# Nanobody variants against a Pararhizobium antarcticum alginate lyase domain protein

The target is the alginate lyase 2 domain-containing protein from Pararhizobium antarcticum.

Target sequence: MDGQGDEYQWRIADGGHLAATLVVDELPMTSASKPGRIIIGQIHGPDDELCRLYFDNGKLYFMDDKAGEAMEETQFDLVDTAGNPTNIRLGDEFSYTIDVDGKSLVVSATHEGTTYSATDIISRFWVDKDLYFKAGAYIQVGKPGSKARAVGTGQGKVTFTALTRPTHDIFRKPSAREIDQDDDSEG

Starting nanobody (the binder), numbered sequentially along the chain: QVQLVESGGGVVQAGGSLRLSCAASGSNFKLDTVAWYRQAPGNVRRLVAAILGDDDEINYEDSVRGRFTISRDNAENTVSLQMNSLKPEDTAIYYCNVDYLDRDDDSWSASWGQGTQVTVSS

Structure prediction before any mutation:
């Protein structure tokens, strides 16, 4: 559906850059009464995601996909130079970037003046795919028997104060306008 | 479909060395980017070293730079990881990962090995 993102599709060879400044306002709850995770940024292909950046109760990590199959995904925790993960509270402002340059994928975040990052190499599987960025709050809990990885309820809410990504109109400046919080679809 | 078999893992004392090997087999293929990843107990799989297919640029995780050397032999379709000055923190299952071109249909794919255990005793 073109309406989601309505954005410039790009190829690995062109590179891509998503940058955001945001606050996570609310997380869903699992059936075990624990905060459920959300996805806050993605690189999406025709049928699957190359990269999903998760906010998991203050910890940032991304999953990437080597061959377009879920069983091939690997998790990469964003860590500072000492190897410490993020610990971002609800209501804290932070920023992230998702960068593709050549076959290098670099995901970075800055919180309270500290930069956290992780890097992986993009599989050649993605080289001939039309890609686009997504930013929002995509919940990862659902009803029993759904495609969600966890049973749970509620919603994720994020407030974006800055967002930069490729668009059809590459001369448009980033807007401080919010991103649609309900842009997730049940999977 | 390309299959990968890792070998060379084992138990070694701190300060010692091991050489891992990954042999690729299959019909009518060409390896591109080749890499080693590792997964320590209780942790996620992380990139250790790679040789990029486009320009043969070599990338290393910071903690192994200067101690580990990735290499490849295109004639034998093998990828190797020489691990020197091993530390207990290097204890992990090591996985080979490759991108490859299937020359029968000109498609790109990737394969993972089943992993080989490296245990470094203090």
């Amino acid at each position: 559906m073109d309406g989601q993102g309505d954005e410039y599709q790009w190829r690995i060879a062109d590179g891509g850059h998503l940058a955001a400044t945001l606050v996570v306002d609310e997380l869903p709850m699992t059936s075990a009464s624990k905060p459920g995770r959300i996805i806050i940024g993605q690189i999406h292909g025709p049928d699957d995601e190359l990269c999903r950046l998760y906010f998991d109760n203050g910890k940032l990590y991304f999953m990437d996909d080597k061959a377009g199959e879920a069983m091939e995904e690997t998790q990469f925790d964003l860590v500072d130079t000492a190897g410490n993960p993020t610990n971002i509270r609800l209501g804290d402002e932070f920023s992230y970037t998702i960068d593709v340059d050549g076959k290098s994928l670099v995901v970075s975040a800055t919180h309270e003046g500290t930069t956290y990052s992780a890097t992986d190499i993009i599989s050649r599987f993605w080289v001939d795919k039309d890609l686009y960025f997504k930013a929002g709050a995509y919940i990862q809990v659902g009803k029993p028997g759904s495609k969600a990885r966890a049973v749970g309820t509620g919603q994720g809410k994020v407030t974006f104060t800055a967002l930069t990504r490729p668009t059809h109109d590459i001369f448009r400046k980033p807007s401080a306008r919010e991103i649609d919080q309900d842009d997730d679809s049940e999977g | 479909q390309v299959q990968l078999v890792e070998s060379g893992g084992g138990v070694v004392q701190a300060g010692g060395s091991l050489r891992l090997s990954c042999a690729a087999s299959g019909s009518n293929f060409k390896l591109d980017t080749v890499a080693w990843y590792r997964q320590a107990p209780g942790n996620v799989r992380r990139l250790v070293a790679a040789i990029l297919g486009d320009d043969d640029e070599i990338n290393y995780e910071d903690s192994v730079r200067g101690r580990f050397t990735i290499s490849r032999d295109n004639a034998e379709n093998t990828v190797s990881l020489q691990m020197n000055s091993l530390k207990p923190e290097d204890t992990a299952i090591y996985y080979c990962n490759v991108d490859y071109l299937d020359r029968d249909d000109d498609s790109w794919s990737a394969s993972w090995g089943q992993g080989t255990q490296v245990t470094v005793s203090s």

All complexes here are computer models, and the binding outcomes drawn from them are predictions, not measurements.

## The CDRs around target I121

Assuming the binder acquires L52A/D99N, its complex with the target is predicted to be less stable. In the starting design, binder L52 in CDR2 rests against target I121, while D99 in CDR3 hydrogen-bonds to target S123 and the R124 backbone. The candidate cannot be placed reliably, so the cost may lie in lost nonpolar surface, lost charge or both. The starting design remains the template for further swaps.

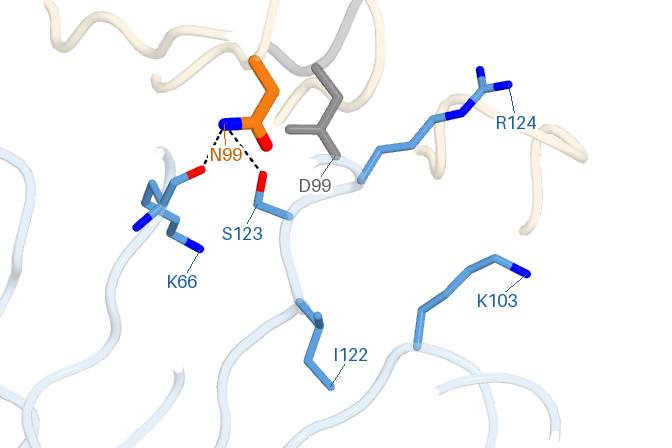
Binder swap D99N near target K103, S123 and R124, with the old side chain gray, the new one orange and target residues blue. The close-ups each come from a single predicted structure, whose polar contacts are dashed; the text counts only contacts that most of the models share.

The next candidate is L52F/S109R, and the prediction is greatly enhanced binding. Binder F52 lies against both target I121 and K103, extending the leucine's contact, while R109 only grazes target E69. The salt bridge to target K103 passes from binder D32 to D55. A broad ring plausibly suits the nonpolar parts of isoleucine and lysine, though neither swap is isolated. Both enter the template.

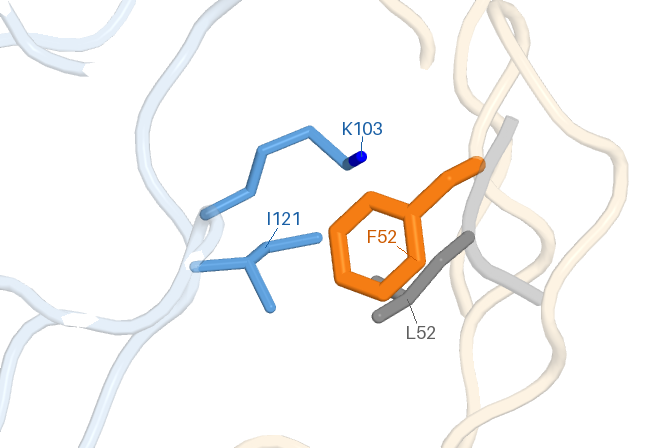
Binder swap L52F beside target K103 and I121.

The F52N/N59G variant sharply reduces predicted binding relative to the template. It exchanges the ring covering target K103 and I121 for a small polar amide, and removes a binder side chain that only brushes target S104. No dependable complex emerges. Loss of the ring is the likelier cause, although glycine may also loosen CDR2.

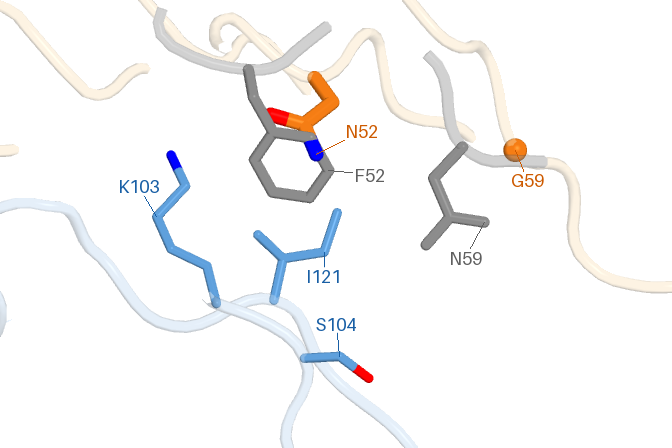
Binder swaps F52N/N59G with target K103, S104 and I121.

With T33N included, the binder is expected to outbind the template. Binder T33 in CDR1 skims target I121, whereas asparagine reaches lightly to I122 and R124 as well. Binder A50 also takes over from L47 against target I121. The amide may fit this stretch better, but such faint contacts do not fully explain the gain. This swap is carried forward.

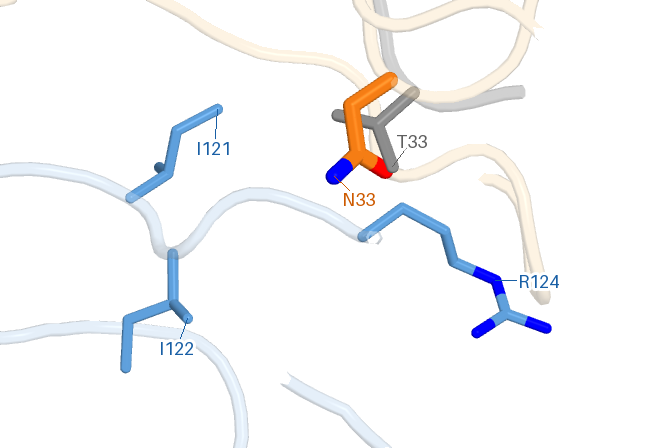
Binder swap T33N near target I121, I122 and R124.

With N33T/R109G, predicted affinity falls steeply. Binder position 33 retreats to a light touch on target I121, and position 109 loses its marginal contact with target E69. In the binder framework, V44 leaves target Q75 and F76 and R46 loses its hydrogen bond to the target D77 backbone, though W112 gains one to target T74. The drop exceeds the earlier gain from T33N, suggesting that glycine at 109 adds a cost.

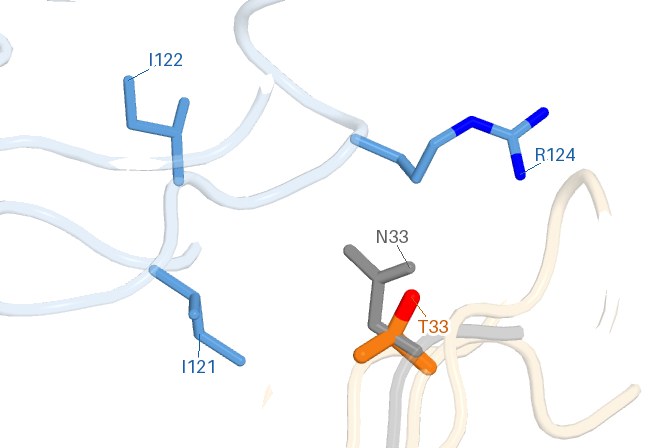
Binder swap N33T near target I121, I122 and R124.

## CDR2 and the surface around target K103

If D54P/A110G is introduced, the template is predicted to be much the better binder. Binder D54, which in the template forms a salt bridge with target K103, becomes a proline that merely grazes target R124. Binder A110 loses the methyl group that sits against target K66, and V44 leaves target F76. Lost charge pairing, lost packing and altered loop flexibility could each contribute.

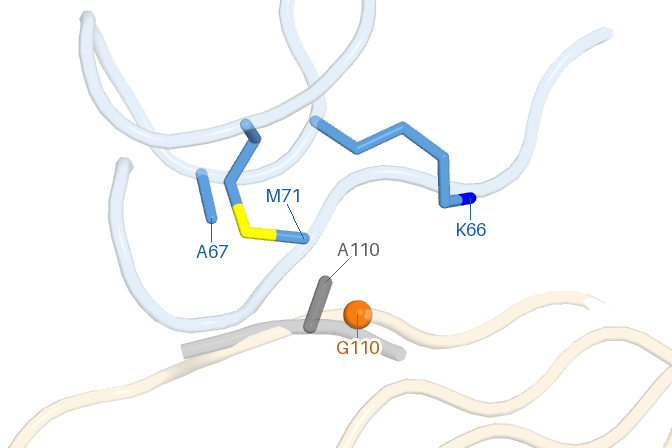
Binder swap A110G with target K66, A67 and M71.

Given K30S/F52L, the modelled complex is less stable. Binder position 30 has no lasting target contact in either form. Leucine at 52 still meets target K103 and I121, but binder R46 loses its bond to the target D77 backbone. The ring probably fills this site better, although an indirect effect of K30S cannot be excluded.

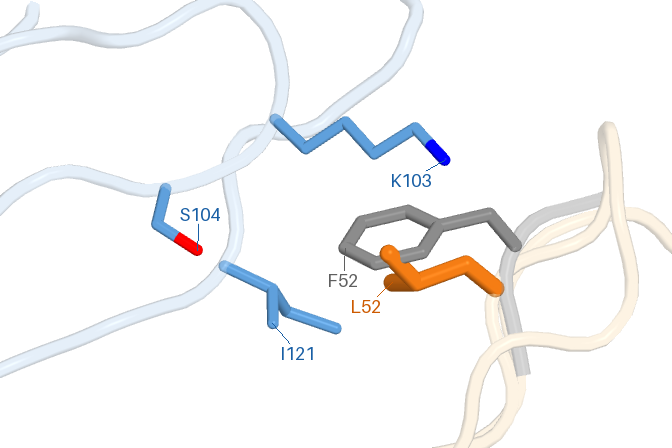
Binder swap F52L with target K103, S104 and I121.

For E57S/I58T, the predicted effect is enhanced binding. Binder E57 is only in glancing contact with target K103, whereas serine hydrogen-bonds to it. Position 58 stays clear of the target throughout. With binder D54 and D55 already supplying negative charge, a short hydroxyl may serve the lysine better than another acid, though I58T could also matter. The pair joins the template.

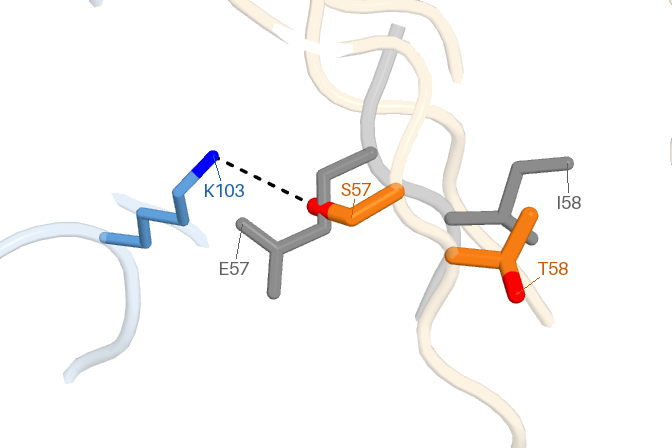
Binder swaps E57S/I58T near target K103.

The F52Y/N59L variant does essentially nothing to predicted binding. Tyrosine keeps the contacts with target K103 and I121, and binder position 59 trades a faint contact with target S104 for equally faint ones with T119 and I121. Binder R45 leaves target T74, and D99 loses its bond to the target R124 backbone, without evident net cost. Either aromatic ring appears acceptable at 52, and the template is unchanged.

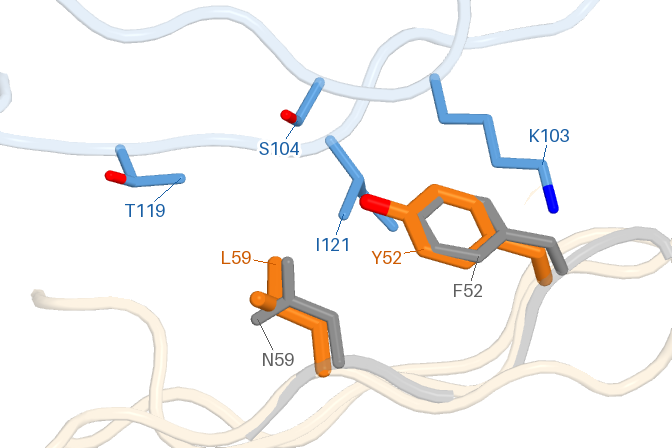
Binder swaps F52Y/N59L with target K103, S104, T119 and I121.

As long as it carries D32S/F52V, the binder is expected to fall far short of the template. Binder D32 lies against target R124 and forms a salt bridge with it, while serine hardly reaches it. Valine still touches target K103 and I121, but has less surface to offer. Binder Y37 loses its packing against target D120, and V44 and R46 lose their contacts with target D77. The missing charge and smaller side chain may both be responsible.

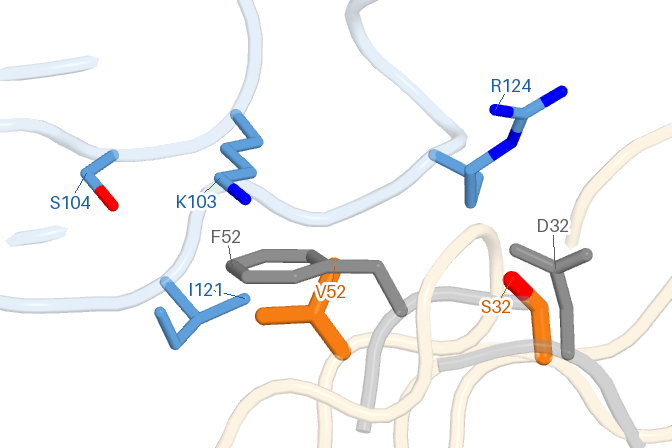
Binder swaps D32S/F52V with target K103, S104, I121 and R124.

With A35M/D55E, computed affinity falls. Methionine makes fuller contact with target I121 than alanine does, and glutamate preserves the salt bridge to target K103. Binder L47 also meets target I121, and R46 bonds to the target S117 backbone. However, binder N33 loses the hydrogen bond it now makes to the target I122 backbone, and R45 leaves target T74. The longer side chains may displace their neighbours, so added contact need not mean a better fit.

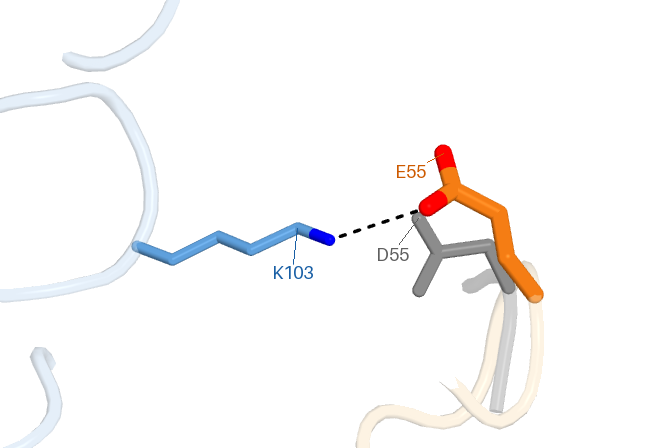
Binder swap D55E beside target K103.

## CDR3 and the other loops along target I121 to F125

Should D99Q/W108Q be adopted, the template is predicted to remain by far the better binder. Binder D99 hydrogen-bonds to target S123 and the R124 backbone, while W108 lies across target R124 and F125. Q99 still touches target S123 but bonds to the I121 backbone instead, and Q108 contacts target M71 and R124 but not F125. The binder shifts, bringing V44 and R46 against target V79 and pulling Y37 from target K66, F76 and D120. The original pair may therefore help set the binder's orientation.

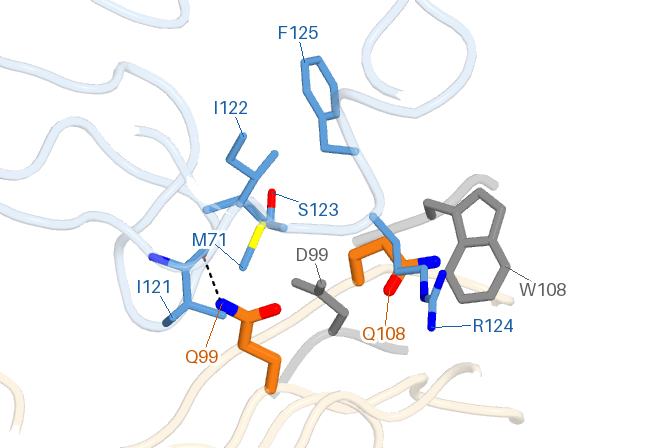
Binder swaps D99Q/W108Q with target M71, S123, R124 and F125.

Assuming D99T/W108V, the predicted complex is far less stable. The model finds no reliable placement for this candidate. Threonine lacks the carboxylate that accepts hydrogen bonds around target S123, and valine is probably too short to span target R124 and F125 as tryptophan does.

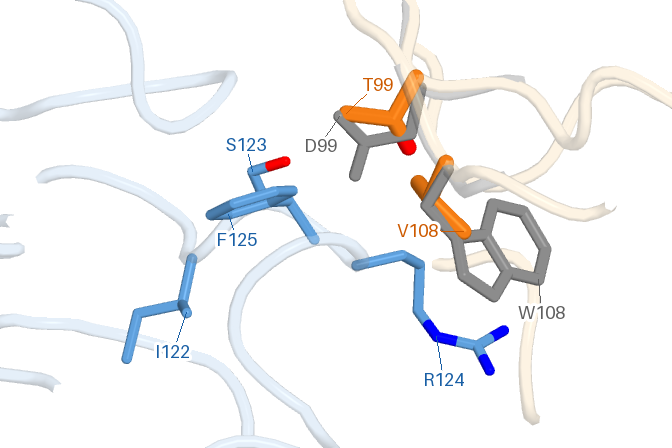
Binder swaps D99T/W108V, laid onto the template's pose, near target S123, R124 and F125.

For D32P/W108R, the prediction is greatly reduced binding. Both original binder residues contact target R124, one through charge pairing and the other through a broad ring. Proline removes the acid, and arginine would bring a like charge close to the target arginine. This is only an inference, since the candidate's position is unresolved.

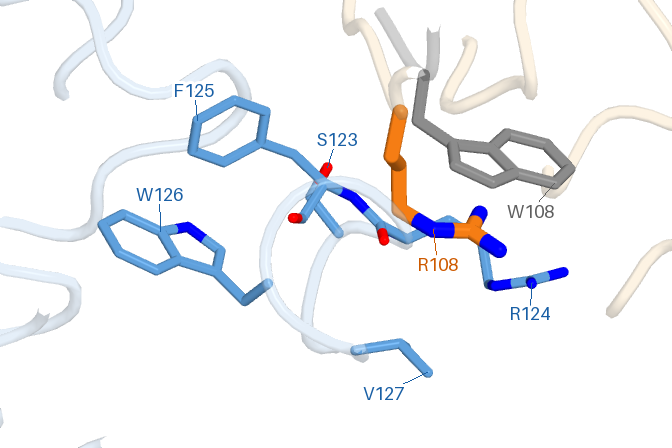
Binder swap W108R, laid onto the template's pose, near target R124, F125 and W126.

The D99N/W108D variant lowers predicted binding severely, and its docking is again uncertain. Asparagine keeps the size of binder D99 but removes its charge. Aspartate at 108 could in principle pair with target R124, yet offers little surface for target F125. Moving the acid from 99 to 108 does not appear to replace the original arrangement.

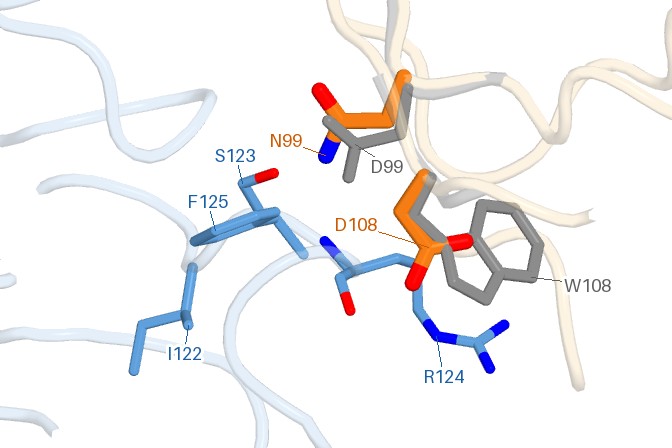
Binder swaps D99N/W108D, laid onto the template's pose, near target S123, R124 and F125.

With D55W/D99H included, the binder is expected to underperform the template by a wide margin. Bulky rings replace both the acid paired with target K103 and the acid bonded to target S123 and R124. No trustworthy complex results. Crowding and reduced negative charge near these basic residues are both plausible causes.

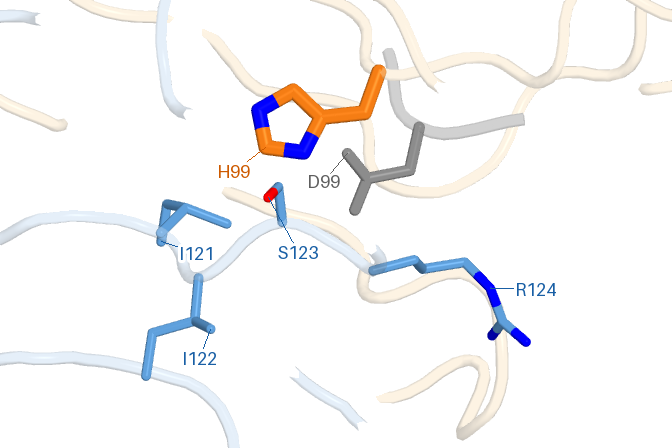
Binder swap D99H near target I121, I122, S123 and R124.

With D32M/W108G, predicted affinity drops heavily. Methionine cannot form the salt bridge with target R124, and glycine leaves no side chain to cover target R124 and F125. The model cannot settle on a complex, which is consistent with the arginine needing an acidic partner, an aromatic one or both.

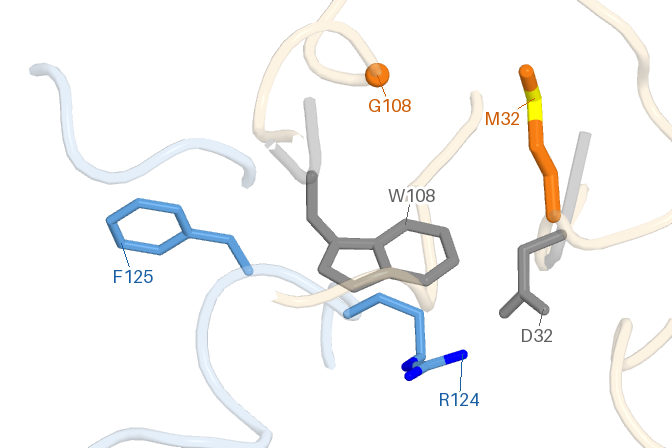
Binder swaps D32M/W108G, laid onto the template's pose, near target R124 and F125.

If N33T/F52L is applied, the template is predicted to bind far better than the candidate. Binder position 33 exchanges its hydrogen bond to the target I122 backbone for one to target K103, and L52 contacts only target I121. Binder D55 loses its salt bridge to target K103, R46 leaves the target D77 backbone, and L47 replaces A50 against target I121. These reversions suggest that N33 and F52 help organise the contacts around them.

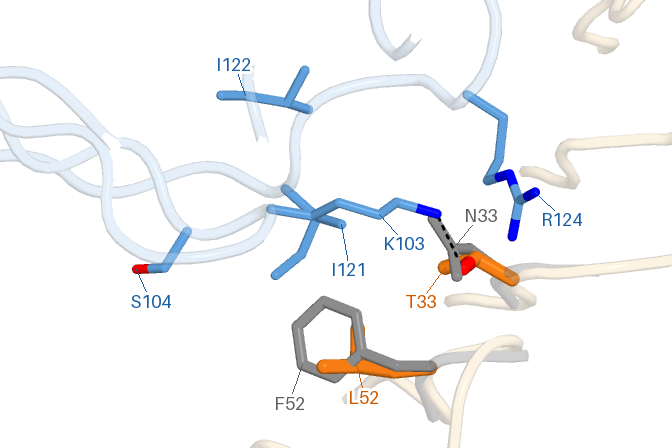
Binder swaps N33T/F52L with target K103, I121, I122 and R124.

## The interface as a whole

The best design carries T33N/L52F/E57S/I58T/S109R. It has a confidently modelled interface and is predicted to bind far better than the starting nanobody.

Final sequence: QVQLVESGGGVVQAGGSLRLSCAASGSNFKLDNVAWYRQAPGNVRRLVAAIFGDDDSTNYEDSVRGRFTISRDNAENTVSLQMNSLKPEDTAIYYCNVDYLDRDDDSWRASWGQGTQVTVSS

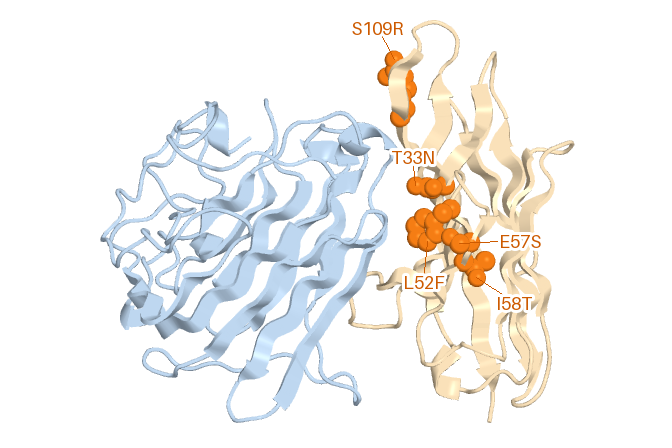
The final complex, with the target pale blue, the binder pale orange and side chains that differ from the start as orange spheres.

The predictions favor a binder that surrounds target K103 and the I121 to F125 stretch. At binder position 52, they favor an aromatic ring, phenylalanine or tyrosine, against target K103 and I121. Target K103 also takes acids at binder 54 and 55 and a serine hydroxyl at 57. Asparagine at binder 33, the only swap tested alone, is preferred over threonine and bonds to the target I122 backbone in the final model.

Around target S123, R124 and F125, the predictions favor keeping the binder's acidic D32 and D99 and its large aromatic W108, although these were only changed in pairs. Binder Y37, V44, R45, R46, A110 and W112 extend the interface over target K66, T74 to D77 and D120, and loss of framework contacts often accompanies weaker predicted binding.

The candidates that fare worse in the models argue against small or nonaromatic residues at binder 52, removing the acids near target K103 and R124, replacing W108, introducing glycine at 109 or 110, and lengthening the side chains at 35 and 55 together.